Q: The target is an ankyrin repeat protein from Rickettsia, with this sequence: MFEENINSIDKFGMTLLMLASKKGIIAVSLEFIKLLPPEMIIRADNNGNMAASYADTDKAFAEVRELLQEKQQNLLKNLASFLNKTFL

The starting minibinder is: SPNFTKQEVLTINAAALRALDEFEGDGEGKLSRALSPEGQEMLKFIRVLIDVMSPEGLAKVRKQAKPVRAAKKLRKAAKALGIDPALLNN

This is the structural model for those sequences.
């Protein structure tokens, strides 16, 4: 159970999901994927990276990394589809 | 593709900013109200996405999002909404 504002952004533009993903903390990353607003899941930091870019490559984290990648991709595909339909 | 590149993400976010400016830039909301309920929800999503960007992130998106004159997409959207495309210059 987290006491902090889950929408916090640090001075590098990194969300808590990005930090948890970078450190490979499975339980925390899963909670943020579940709880964060979709906008915060696809948000890019100051370097242009989304959370999946930071995801730990350890095999123990692989399922979390794949889940995060899939969710980011689906959200971005939905946004891109809307933009393409609206502007052709 | 399982991963969007940084450039693809920037392009999508820049298009999102252009859409926000297009549909809310008239100040009266006429264009945004012409969207379907799903389109209006997507504009709300886009507004929050832009609002949560860091100043550096937003500056990159704004640079990419600069208006492009006579763009086929902008002209088509204007025609569909009854706006004279010539009024979209600059």
């Amino acid at each position: 159970m987290f006491e902090e504002n889950i929408n916090s952004i640090d001075k590098f533009g990194m969300t808590l999901l990005m930090l948890a993903s970078k450190k490979g903390i499975i339980a925390v990353s899963l909670e943020f994927i579940k709880l964060l607003p979709p906008e915060m899941i696809i948000r890019a930091d100051n370097n242009g990276n989304m959370a999946a870019s930071y995801a730990d490559t350890d095999k123990a984290f692989a399922e979390v990394r794949e889940l995060l990648q899939e969710k980011q991709q689906n959200l971005l595909k939905n946004l891109a589809s809307f933009l393409n339909k609206t502007f052709l | 593709s399982p991963n969007f590149t940084k450039q693809e993400v920037l392009t999508i976010n820049a298009a999102a900013l252009r859409a926000l400016d297009e549909f809310e830039g008239d100040g009266e909301g006429k264009l945004s109200r012409a969207l379907s309920p799903e389109g209006q929800e997507m504009l709300k999503f886009i507004r929050v996405l832009i609002d949560v960007m860091s100043p550096e992130g937003l500056a990159k998106v704004r640079k990419q999002a600069k208006p492009v004159r006579a763009a086929k997409k902008l002209r088509k959207a204007a025609k569909a909404l009854g706006i004279d495309p010539a009024l979209l210059n600059n």

A: All structures and binding effects here are predictions, as none of these binders has been made or tested.

Q: The first trial is L49E. In the binder's third helix, L49 rests against the target's E39 and I42. What does glutamate do there?

A: It is expected to hurt badly, so the starting design remains the template, the best so far and the base for the next change. The model finds no reliable binding arrangement. A negative charge is probably unwelcome beside both the acidic E39 and the nonpolar I42.

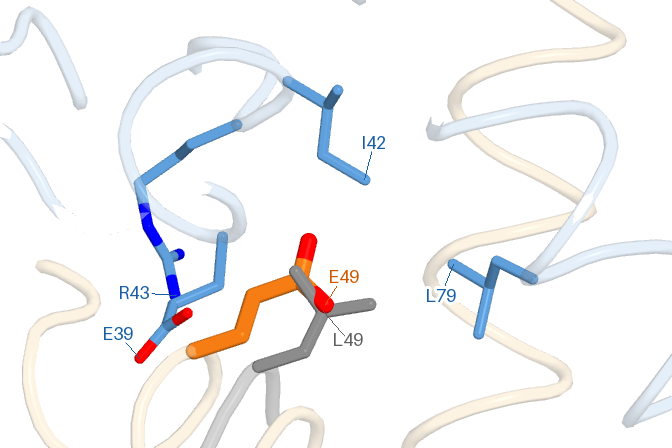
L49E is shown near target E39, I42, R43 and L79, with the old side chain gray, the new one orange and the target's residues blue. Here and below, any dashes link polar atoms that lie close in one sampled model; the text counts only contacts that most of the models share.

Q: What about I12L in the first helix, where I12 lies against target L76, L79 and A80?

A: It ranks about the same, and the template keeps I12. Leucine meets the same target residues, as seems reasonable for a nonpolar side chain of equal size that simply branches at a different carbon.

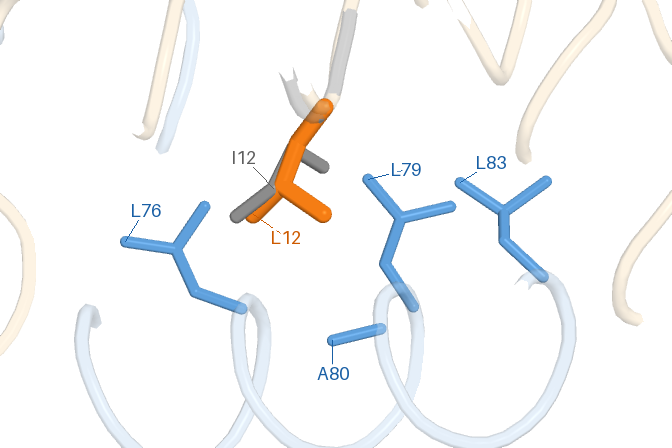
I12L is shown with target L76, L79, A80 and L83.

Q: G39, in the third helix, only grazes target F82. How does G39Y fare?

A: By the model, this variant is far less likely to bind, and it cannot be placed on the target with confidence. Glycine has no side chain, so it may allow a close approach to F82 that leaves no room for a tyrosine ring.

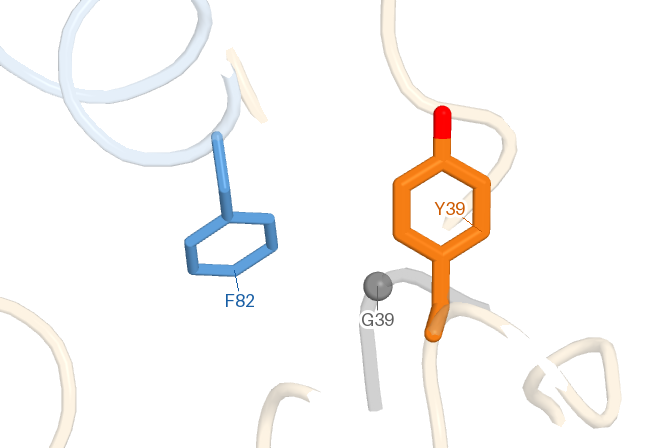
G39Y is shown beside target F82.

Q: A16, in the first helix, makes faint contact with target L83. What happens with A16E?

A: The predicted effect is strongly negative, and no dependable complex emerges. Glutamate likely brings too much bulk, along with a charge that must give up its surrounding water to sit against a leucine.

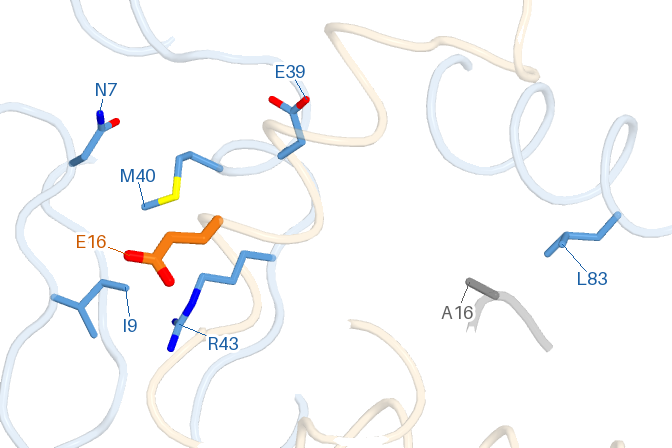
A16E is overlaid on the template's pose, with target N7, I9, E39, M40, R43 and L83.

Q: V48A shortens a third-helix side chain that leans on target E39. How does it compare?

A: It ranks higher, and V48A joins the template. Alanine still touches E39, and the binder's V52 now reaches that residue too. Alanine suits a helix better than valine, whose branch crowds the backbone, so the helix may settle more comfortably against the target.

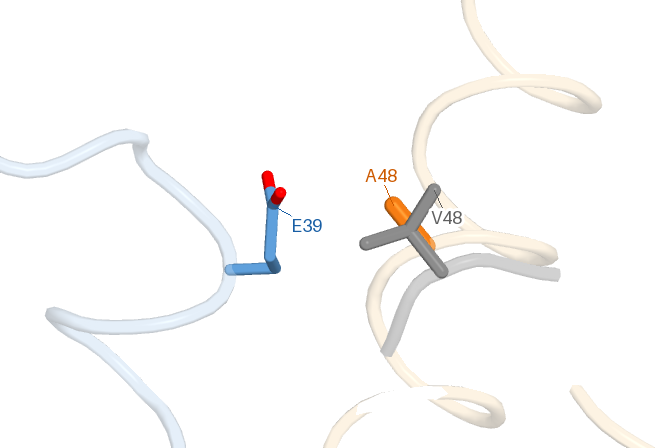
V48A is shown beside target E39.

Q: With A48 now against target E39, what does A48N do?

A: The predicted effect is neutral, so A48 stays. Asparagine keeps the contact with E39, which suggests that this position is exposed enough to accept a polar group.

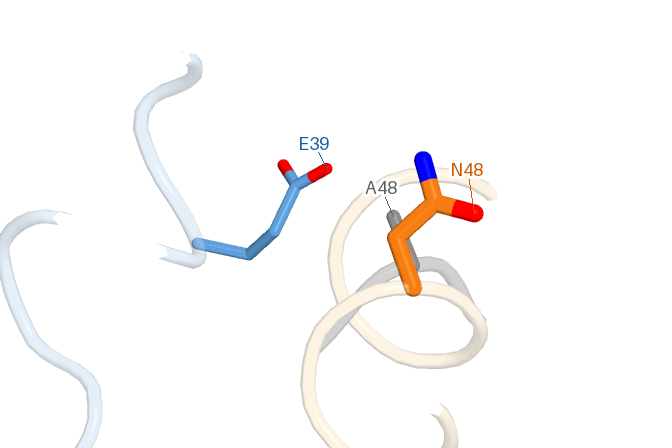
A48N is shown next to target E39.

Q: K60, in the fourth helix, forms a hydrogen bond to the backbone of target N46. What follows from K60H?

A: The calculation disfavors it, and K60 is retained. Histidine makes no lasting contact with the target. Being shorter and stiffer than lysine, it probably cannot bring a hydrogen bond donor within reach of that backbone.

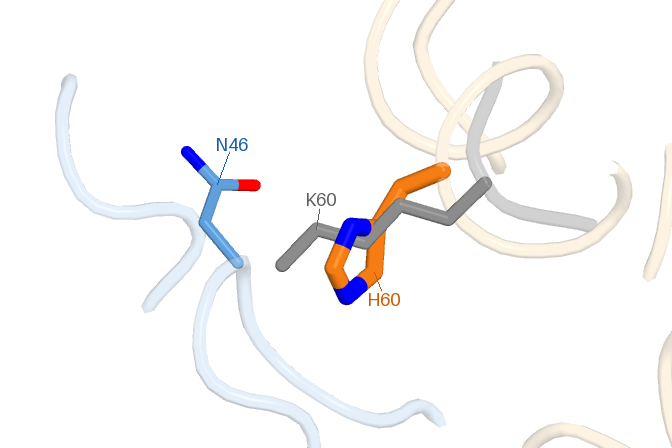
K60H is shown with target N46.

Q: In the same helix, E56 only brushes target N46 in the current template. How about E56Q?

A: It ranks level with the template and is not carried forward. Glutamine lies more fully against N46, but with no evident benefit. The negative charge at this position appears to be dispensable.

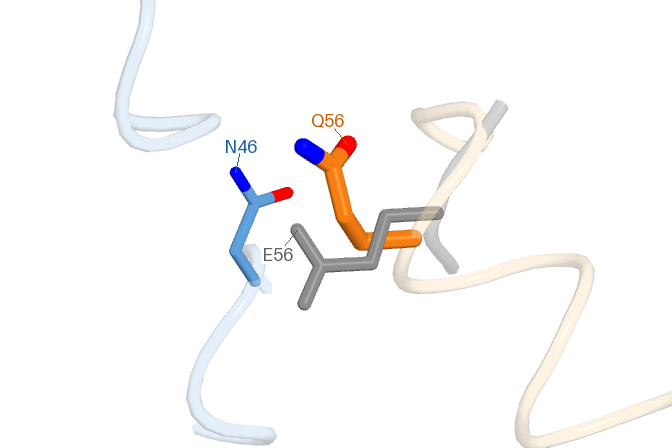
E56Q is shown beside target N46.

Q: M53, in the loop after the third helix, lightly touches target R43. What is predicted for M53D?

A: It ranks far lower, and its placement on the target becomes uncertain. Aspartate could in principle pair with arginine, and the faint original contact does not explain so large a loss. Methionine may support the binder's own fold around this loop.

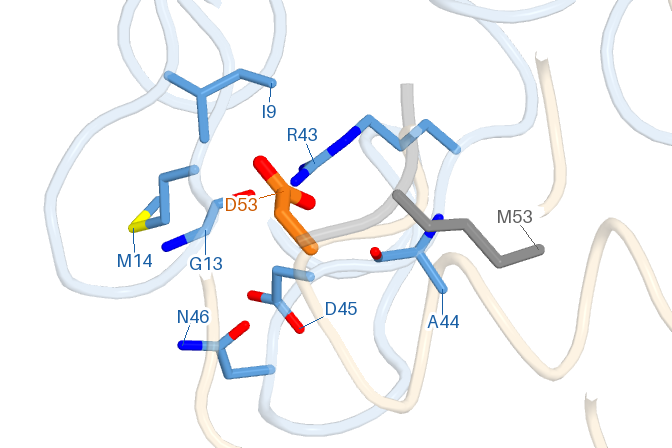
M53D is overlaid on the template's pose, with target I9, G13, M14 and R43 through N46.

Q: A48K puts a positive charge where alanine meets target E39. What comes of that?

A: The ranking hardly moves, so the template keeps A48. Lysine rests against E39, while the binder's F45 loses its contact with target L79. Since alanine, asparagine and lysine fare alike, the earlier gain seems to come from removing valine more than from making the side chain small.

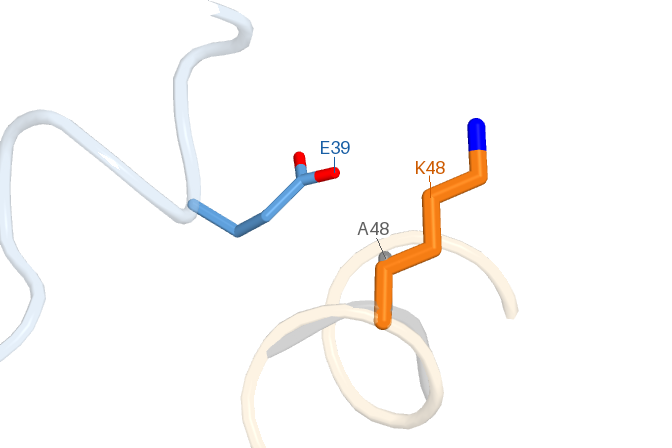
A48K is shown with target E39.

Q: Back at I12, which sits against target L76, L79 and A80, how does I12W do?

A: It is strongly disfavored by the calculation, which gives no trustworthy bound structure. With leucine tolerated here, the likely problem is size: this nonpolar patch accommodates a medium aliphatic side chain but apparently not tryptophan's double ring.

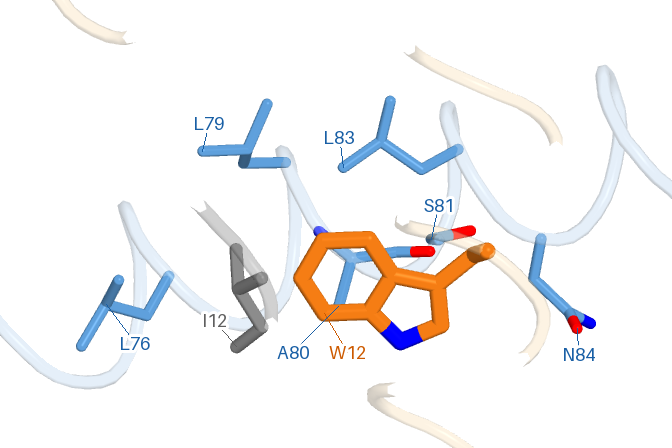
I12W is overlaid on the template's pose, with target L76, L79, A80, S81, L83 and N84.

Q: N3, in the binder's opening loop, skims target Q69 and Q73. What does N3Q do?

A: It is expected to make little difference, and N3 stays. The longer glutamine lies against Q73 and forms a hydrogen bond with it, but the backbone of the binder's P2 loses its own bond to Q73. The gain and the loss may cancel.

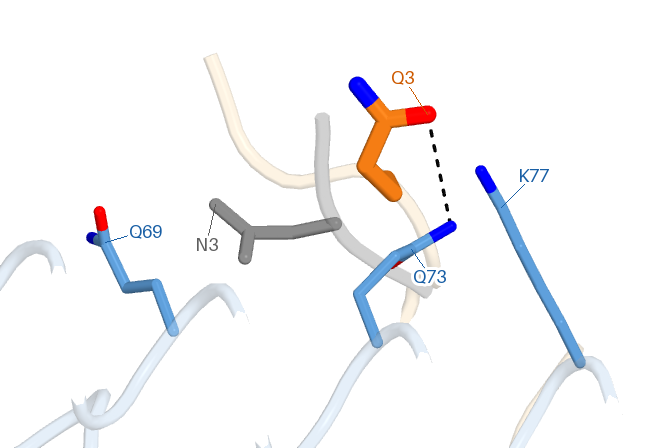
N3Q is shown with target Q69, Q73 and K77.

Q: L49R brings a positive charge to the third-helix position where leucine meets target E39 and I42. How does that turn out?

A: It ranks far lower, so the template keeps L49. The model cannot settle on a convincing complex. Arginine might have paired with E39, but charges of both signs now fare badly here, which suggests that the site depends on leucine's nonpolar fit against I42 and the stem of E39.

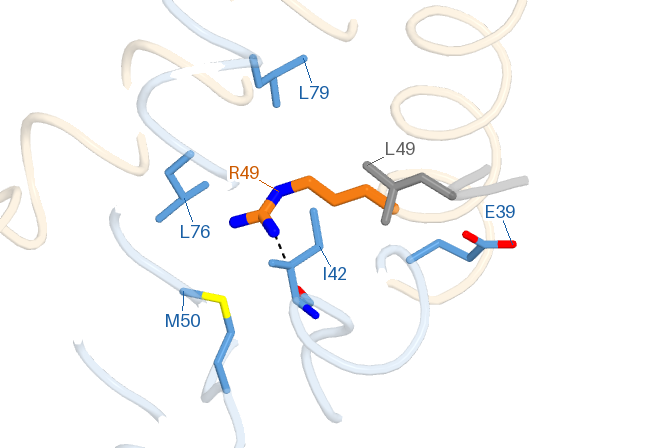
L49R is shown with target E39, I42, M50, L76 and L79.

Q: In the binder's opening loop, S1 has a glancing contact with target Q73. What about S1Y?

A: The predicted effect is negative, so S1 remains. Tyrosine settles against target Q69, and the hydrogen bond from the binder's P2 backbone to Q73 is lost, as with N3Q. The ring may pull the end of the chain aside, this time with no new hydrogen bond to compensate.

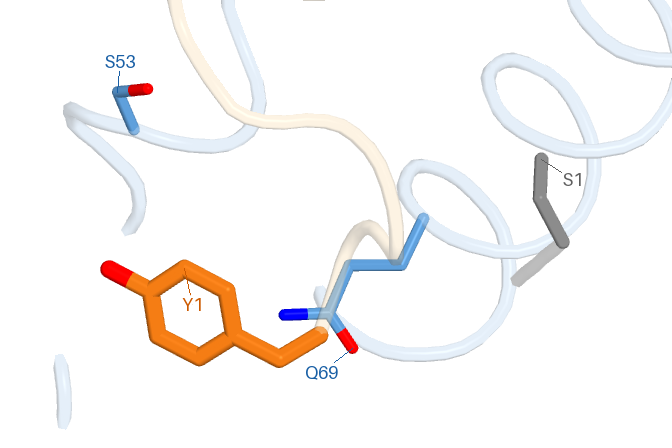
S1Y is shown with the template overlaid on the variant's pose, near target S53 and Q69.

Q: F23, in the first helix, presses against target T86 and F87. What is the effect of F23V?

A: By the model, the design is more likely to bind, and F23V enters the template alongside V48A. Valine keeps the contact with F87 and gives up T86, so the contacts alone do not explain the gain. A compact nonpolar group may fit this end of the target's helix more easily than a ring.

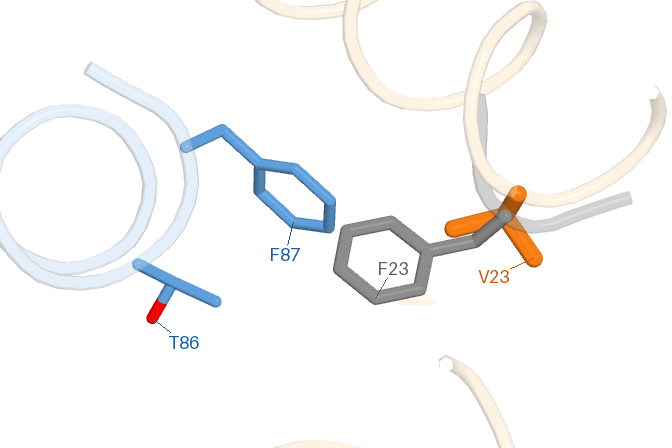
F23V is shown with target T86 and F87.

Q: K6, in the first helix, lies against target G48 and forms hydrogen bonds with target N49 and the backbone of N47. How does K6M compare?

A: It is expected to hurt, and the template keeps K6. Methionine preserves the contact with G48 but makes neither hydrogen bond. It resembles lysine's long stem without the amino group at the tip, so that group is probably what this target loop favors.

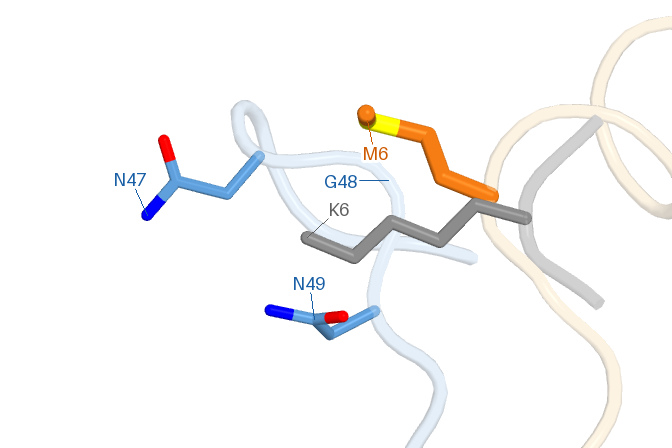
K6M is shown with target N47, G48 and N49.

Q: K72, in the fourth helix, has no persistent contact with the target. What about K72I?

A: The calculation has no real preference, so K72 is kept. Isoleucine gains a contact with target L88. That residue ends the target chain as given, and it may be too mobile for the added nonpolar contact to count for much.

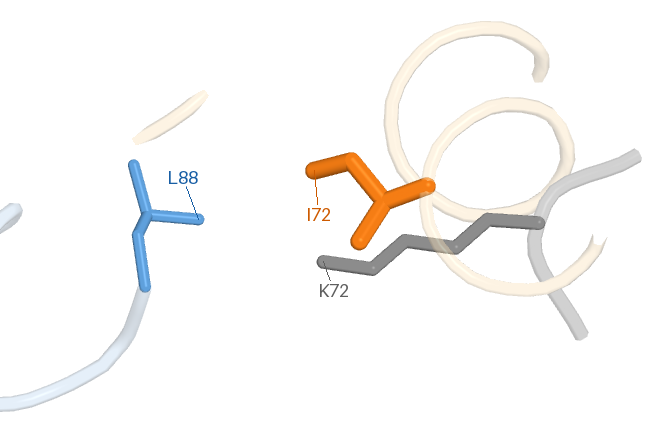
K72I is shown beside target L88.

Q: G57, also in the fourth helix, likewise lacks a stable target contact. How does G57R fare?

A: It is favored by the calculation and becomes part of the template. Arginine makes light contact with target A44, D45, N46 and G48. Its positive charge may complement D45 and the loop's backbone oxygens, though no steady salt bridge is predicted. Replacing glycine may also firm up the binder's helix.

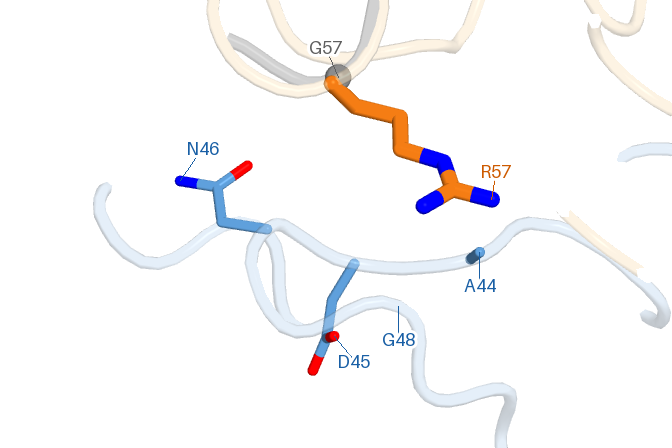
G57R is shown with target A44, D45, N46 and G48.

Q: Which design ranks highest overall?

A: The one carrying V48A, F23V and G57R. It ranks far above the start, and its interface is predicted with confidence. Its sequence is: SPNFTKQEVLTINAAALRALDEVEGDGEGKLSRALSPEGQEMLKFIRALIDVMSPERLAKVRKQAKPVRAAKKLRKAAKALGIDPALLNN

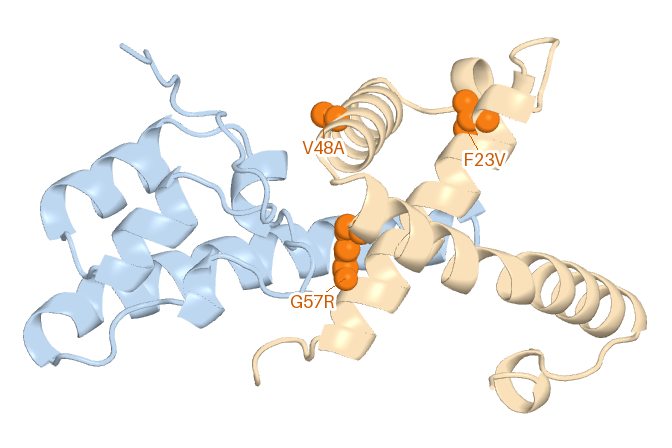
The whole final complex is shown with the target pale blue, the binder pale orange and the side chains that differ from the start as orange spheres.

Q: What does this target want from a binder?

A: The predictions favor a nonpolar face along the target helix running from L76 to F87, supplied by the binder's F4, I12, A19, V23, M42 and I46. Nearby, binder F45, L49 and V52 cover the target stretch from P38 to R43, and binder V9 meets target M50. Of these positions, only 12, 23 and 49 are varied here: 12 takes isoleucine or leucine, 23 prefers valine to phenylalanine, and 49 favors leucine.

The target loop from A44 to N49 calls for polar partners. Binder K6 and K60 are favored, probably for their reach and hydrogen bonds, S54 and E56 bond to target N46, and arginine outranks glycine at binder position 57. Position 48 accepts alanine, asparagine or lysine in place of valine.

The predictions argue against charge at binder position 49, acidic residues at 16 and 53, and large rings at 1, 12 and 39. Even positions with faint contact, such as binder A16, G39 and M53, can be very sensitive to change, while an added contact at the edge does not by itself improve predicted binding.